# Reading a minibinder's interface with chorismate mutase, mutation by mutation

The target is a chorismate mutase from Rhodococcus, an enzyme that converts chorismate to prephenate on the way to aromatic amino acids. The sequence used here may be one domain of it.

Target: MDDFQPSTRPTQEHAAESDDARIDDLEQFRRELDAIDASLLETVRERLLLCQQIGEWKRVSNVPMMQPGRVHLVQERARQFALRHDLSPEFFESLYKLLISETCRLEDLVIDGQATEEETVRESVGPRSGSSS

Starting binder: MTERERRIMEILEDLERTKRFYKEWVEKYRDPSVSPQDRRWYKMMAKHAVEYITWLKRQLKEALQ

The two are predicted to dock like this:
């Protein structure tokens, strides 16, 4: 029978105060995280807007929307950032696959819209005039 | 080394590098162990690599004139 006295436990009032202090710490952490999340969302929005501007420049300049060497560079930088900070390289690679895929989706919508408009104009002029070219 | 010659060398390097990326991405796209999400990624990358190679070949032709 090794049962000792339960009277050595903290009082319930002290336990409740300790729980209240821990809940306040949790609420403070949540407020800090909310601020970080707001900044993250805004930064992602700014990145997408810049990529749309770059996409329009590429459209008028007849430059391909994707430069594979650039995509590889960005992926490798994300991987190395994770390694420097003792974070998952796989997570950061996946994060940047999502970012790049969304950028390509938006840029493809621009190209598809342009190609459709150009095809419509060319079809209206070329087929009706009977010229081949 | 002239600016024209430096530009030609840069195009050739980018072309060779992009061809290596294309080969790697096609191999990954055809690898049955690759997840469906990653397979779509590699297929997309391979498609854009072909488009970029085509554009680089045009840039090379223009630079050689």
């Amino acid at each position: 029978m090794d049962d000792f006295q339960p009277s050595t436990r903290p009082t319930q009032e002290h336990a409740a105060e300790s729980d209240d202090a821990r809940i306040d710490d949790l609420e403070q952490f949540r407020r800090e995280l909310d601020a970080i999340d707001a900044s993250l969302l805004e930064t992602v929005r700014e990145r997408l807007l810049l990529c749309q501007q770059i996409g329009e420049w590429k459209r008028v300049s007849n430059v391909p929307m994707m430069q594979p060497g650039r995509v590889h560079l960005v992926q490798e930088r994300a991987r190395q950032f994770a390694l420097r900070h003792d974070l998952s390289p796989e997570f950061f690679e996946s994060l940047y696959k999502l970012l790049i895929s969304e950028t390509c989706r938006l840029e493809d919508l621009v190209i598809d819209g342009q190609a459709t408009e150009e095809e419509t104009v060319r079809e209206s002029v070329g087929p009706r005039s009977g010229s081949s070219s | 080394m002239t600016e024209r010659e430096r530009r030609i060398m840069e195009i050739l390097e980018d072309l060779e590098r992009t061809k290596r990326f294309y080969k790697e991405w096609v191999e990954k796209y055809r690898d049955p162990s690759v997840s469906p999400q990653d397979r779509r990624w590699y297929k997309m990358m391979a498609k854009h690599a072909v488009e970029y190679i085509t554009w680089l070949k045009r840039q090379l032709k223009e630079a050689l004139q």

The target's site combines a loop (N62, V63, P64, M66, Q67), the helix after it (P68, G69, V71, H72, Q75) and another helical stretch (K97, L98, I100, S101, C104). The binder has 65 residues and meets this surface with two helices.

All structures and outcomes here are predictions from a model, and none has been checked by experiment. Each variant is made from the best design so far, called the parent, and compared with it. Mutations are always in the binder.

## W41Q and Y52L

Both positions lie on binder helix 2. W41 rests against the target's V71, K97 and I100, and Y52 against its P64, Q67 and P68. The variant ranks far worse, and the model cannot place it reliably. Losing two broad aromatic surfaces probably removes much of the packing, though their shares cannot be separated.

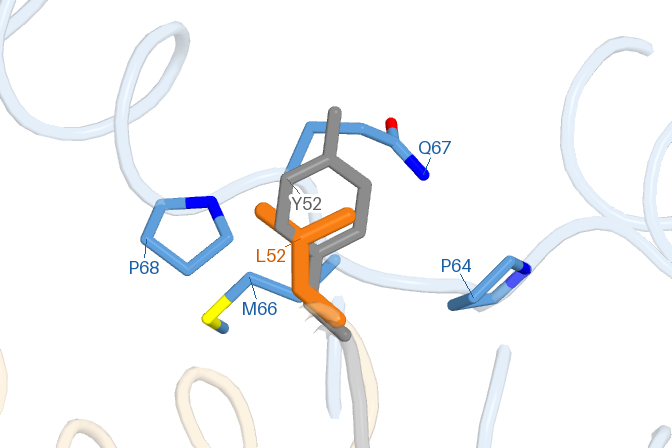
Y52L overlaid on the parent's pose, with the old side chain gray, the new one orange and target P64, M66, Q67 and P68 blue. Here and below, any dashes link polar atoms that lie close in one sampled model; only those that persist from model to model count as bonds in the text.

## E10D

E10, on binder helix 1, has no lasting contact with the target. Predicted binding is essentially unchanged, and the parent stays. Aspartate makes no steady contact either, and keeping the charge while shortening the side chain seems to matter little here.

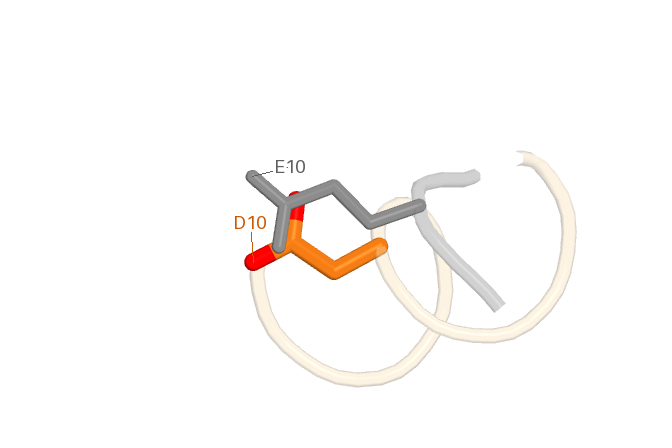
E10D, with no target residue near enough to draw.

## W41D and M45V

The binder's W41 lies on target V71, K97 and I100, while M45, one turn along, touches target M66 and V71. Predicted affinity decreases sharply, and no dependable binding arrangement emerges. Aspartate puts a charge against a largely nonpolar patch, and valine lacks methionine's reach. Either could be costly.

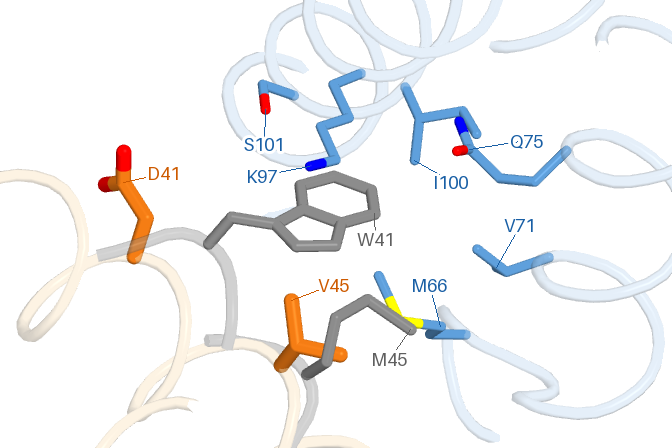
W41D and M45V overlaid on the parent's pose, near target M66, V71, K97 and I100.

## S33A

S33 sits in the loop between the binder's helices, without a steady target contact. This variant ranks about level with the parent and is not kept. The binder shifts on the target, but alanine finds no partner, suggesting that the serine hydroxyl contributes little.

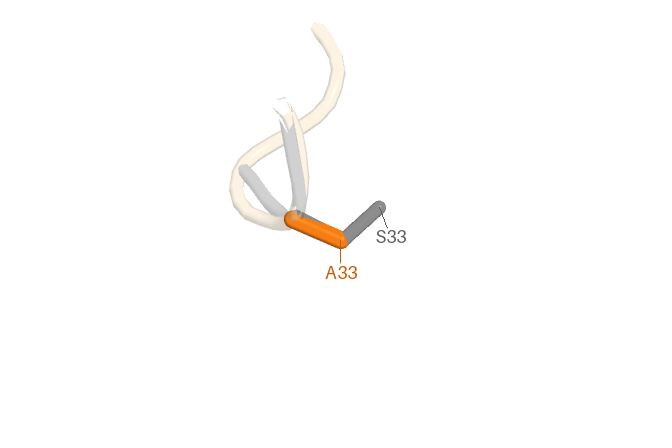
S33A, with no target residue within drawing range.

## T18G and D38Q

T18 on binder helix 1 leans on target P68, and D38 on helix 2 forms a salt bridge with target K97. The predicted effect is neutral, so neither mutation carries forward.

In the shifted pose, glycine only grazes P68, while glutamine packs against K97 and hydrogen-bonds to it. The binder's W25 gains contact with target V71, and its W41 gains hydrogen bonds to target S101 and the K97 backbone. These gains may offset the losses.

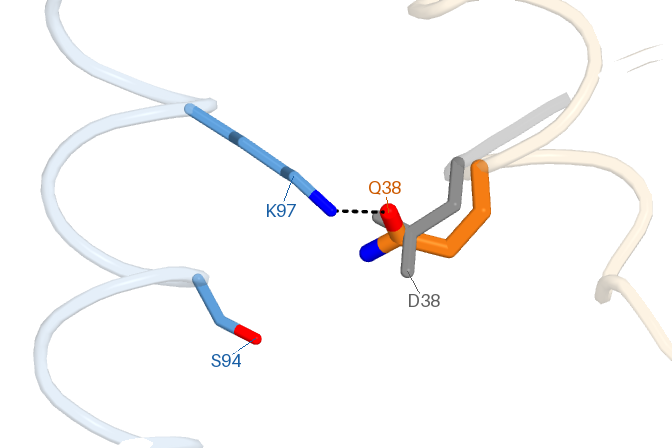
D38Q beside target S94 and K97.

## Y42R and M45W

On binder helix 2, Y42 just brushes target K97, and M45 sits against target M66 and V71. The pair ranks far below the parent, with its placement left uncertain. Tryptophan may be too bulky for methionine's space, and arginine may be repelled by K97, but neither is tested alone.

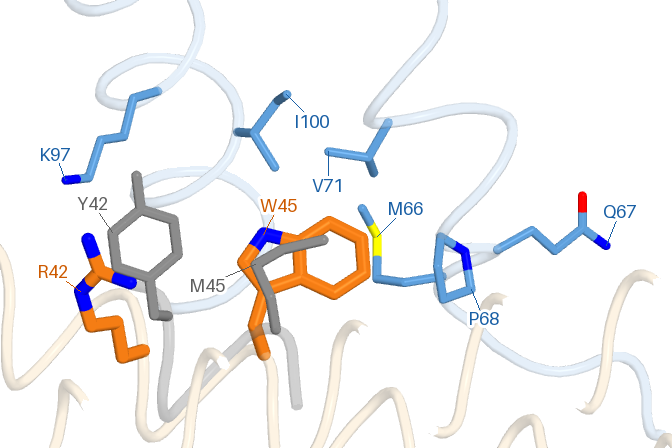
M45W and Y42R near target M66, V71 and K97.

## E3A and F21L

Both are on binder helix 1, where E3 has no regular target contact and F21 covers target P68, G69 and H72. Predicted affinity increases, making this the new parent.

Leucine keeps P68 and H72 but lets go of G69, and the binder's W55 now reaches target V63. A smaller hydrophobic side chain may let the binder settle more comfortably. A3 makes no steady contact, though an indirect contribution remains possible.

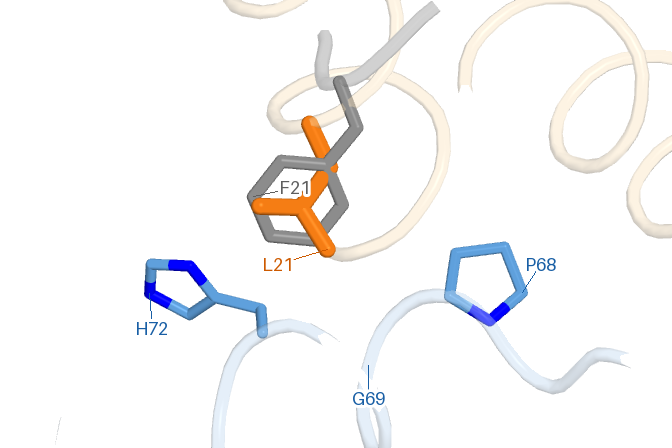
F21L beside target P68, G69 and H72.

## W41N and Y42V

In this parent, binder W41 touches target V71, Q75 and K97, and Y42 skims K97. Predicted binding is greatly reduced, and the model finds no convincing way to seat the variant. Two neighboring rings give way to short side chains, which probably cannot fill the same space.

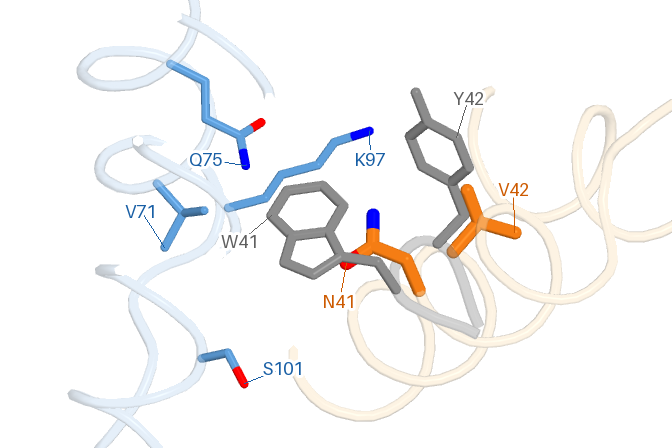
W41N and Y42V near target V71, Q75, K97 and S101.

## T18A and Y42Q

The binder's T18 rests on target P68, while its Y42 lightly touches target K97. The variant ranks worse and is dropped. Both replacements keep those contacts, but the pose moves and binder W41 loses target Q75. That loss may contribute, although it cannot be traced to either mutation.

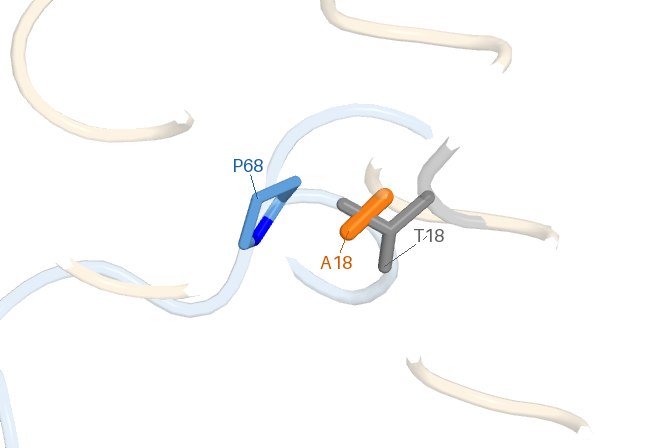
T18A next to target P68.

## L21Y and W41L

Binder L21 contacts target P68 and H72, and W41 contacts target V71, Q75 and K97. The predicted effect is strongly negative, leaving no trustworthy pose. Leucine is hydrophobic but much smaller than tryptophan, so size or shape may matter at position 41. The tyrosine at 21 could also be responsible.

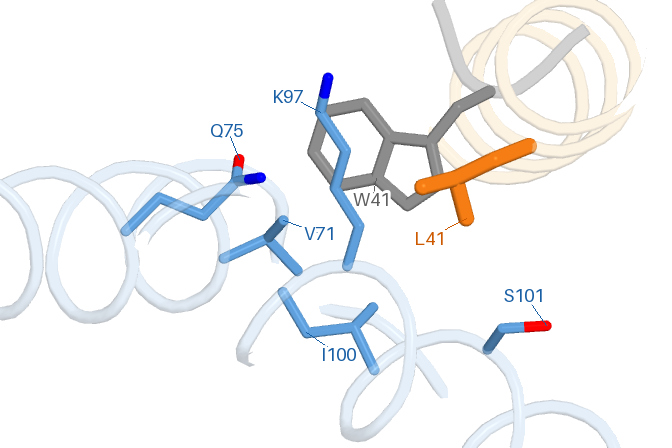
W41L near target V71, Q75, K97, I100 and S101.

## R17Q

R17, on binder helix 1, makes only glancing contact with target G69. Predicted affinity is higher with glutamine, and the mutation joins the parent. The pose adjusts, and Q17 lightly touches both G69 and H72 on the target. Such faint contacts explain little, but a shorter, neutral side chain may suit this edge of the site.

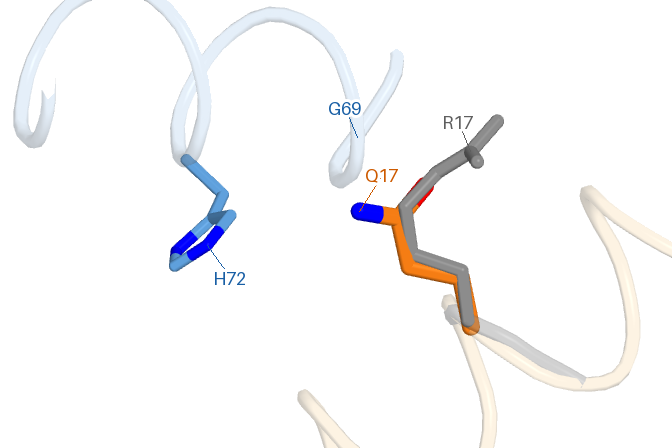
R17Q beside target G69 and H72.

## Y22N and K43Q

Neither Y22 on binder helix 1 nor K43 on helix 2 holds a steady target contact. Predicted affinity is lower, and the parent stands. The new residues also lack steady contacts, yet binder W41 loses a hydrogen bond that it makes in this parent to the target's K97 backbone. The effect may be indirect, perhaps through the binder's own packing.

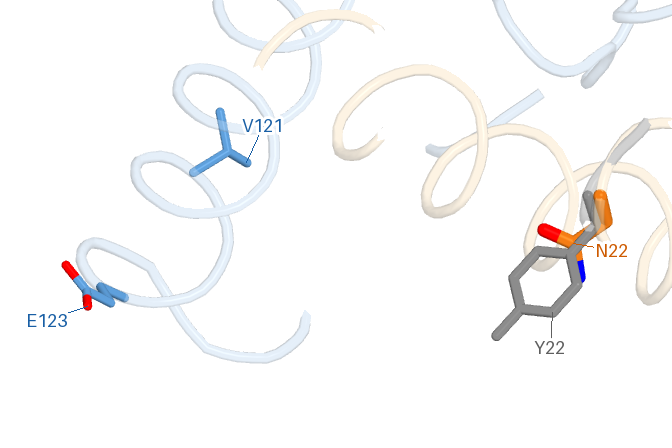
Y22N with target V121 and E123.

## Y42H and K47R

By now, binder Y42 packs against target K97 and hydrogen-bonds to it, while K47, further along helix 2, has no consistent partner. Predicted binding is reduced, so both mutations are left behind.

Histidine scarcely reaches K97, arginine only brushes target T120, and binder W41 loses contact with target I100. The lost tyrosine hydrogen bond is a plausible cause, though K47R may play a part.

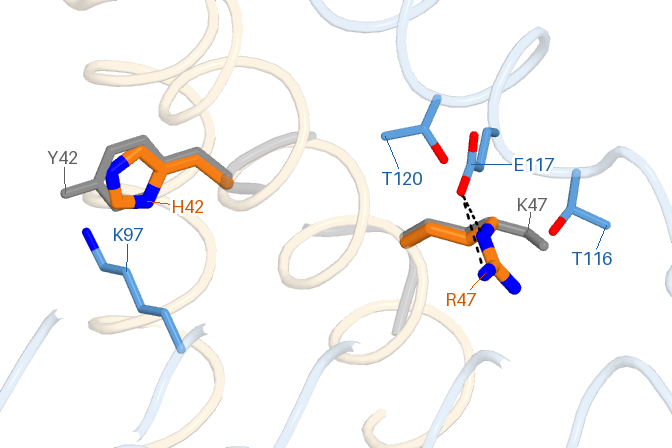
K47R and Y42H near target K97, T116, E117 and T120.

## W25Y and E51V

W25 on binder helix 1 lies against target P68, and E51 on helix 2 has no stable target contact. The variant ranks better and becomes the parent.

Tyrosine keeps the P68 contact, and valine adds one with target P64. As the pose shifts, binder M45 also reaches P68. Proline rings offer nonpolar surface, so covering them more fully is a likely benefit, but the credit belongs to the pair.

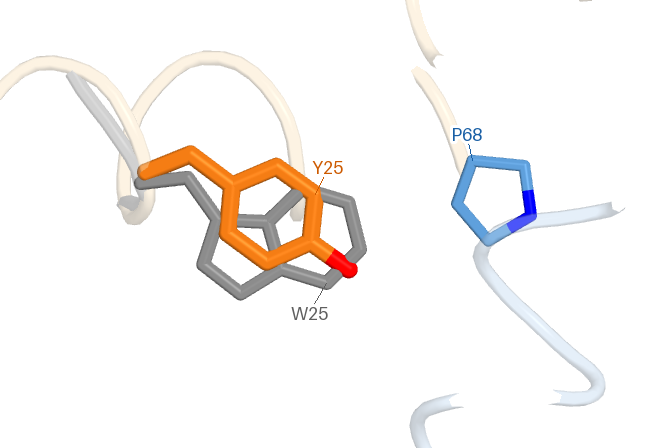
W25Y against target P68.

## L12R

L12, on binder helix 1, does not steadily touch the target. Predicted affinity stays about the same, and the mutation is not adopted. The pose moves, but arginine gains no lasting contact, which may be why the added charge makes little difference.

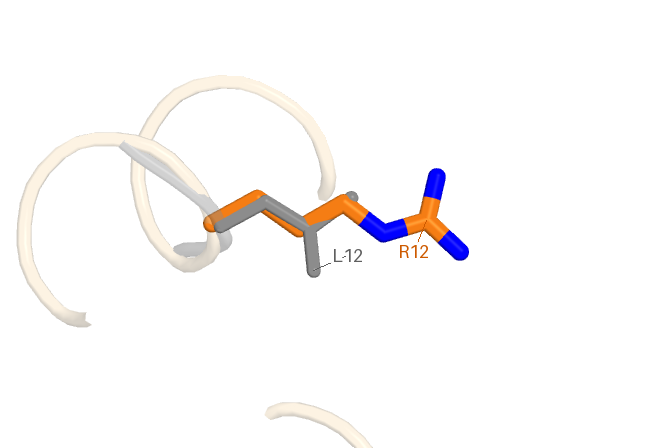
L12R, with no target residue close enough to show.

## W41A

The binder's W41 now sits against target V71 and K97. With alanine in its place, predicted affinity decreases steeply, and the parent is retained.

A41 touches only K97. In the altered pose, binder Y25 loses target P68, and M45 loses both P68 and V71. New contacts from binder Q37, D38 and Y42 to target L98, S94 and K97, respectively, do not compensate. This single mutation isolates W41, suggesting that its large ring anchors the surrounding interface.

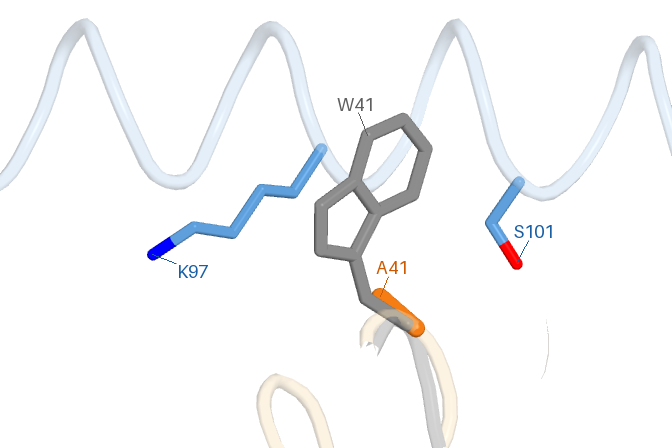
W41A beside target K97 and S101.

## What this target wants from a binder

The best design carries E3A, R17Q, F21L, W25Y and E51V. It ranks far better than the start, and its interface is predicted with confidence.

Final binder: MTARERRIMEILEDLEQTKRLYKEYVEKYRDPSVSPQDRRWYKMMAKHAVVYITWLKRQLKEALQ

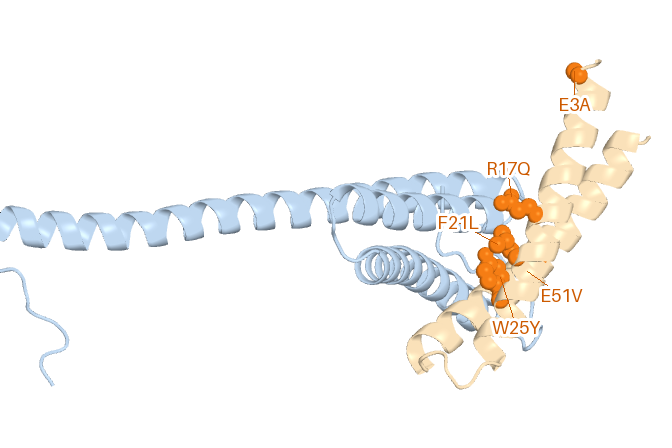
The final complex, with the target pale blue, the binder pale orange and side chains that differ from the start as orange spheres.

The predictions most clearly favor tryptophan at binder position 41, against target V71 and K97. Every variant replacing it ranks far worse. Nearby, binder D38 and Y42 offer K97 a salt bridge and a hydrogen bond, although a variant with glutamine at 38 holds level.

They also favor nonpolar cover for the target's prolines. Binder T18, L21, Y25, M45 and Y52 surround P68, while V51, Y52 and W55 cover P64. Flexible M45 also reaches target M66 and V71. At the edge, neutral glutamine is preferred to arginine at binder position 17. Binder M44 on target C104, H48 on M66 and W55's hydrogen bond to the N62 backbone complete the interface, but these residues are never varied.

Above all, the predictions argue against shrinking binder W41. Variants replacing Y42, M45 or Y52 also lose ground, though always with a second mutation present. Even residues without steady target contacts deserve care, as Y22N with K43Q shows.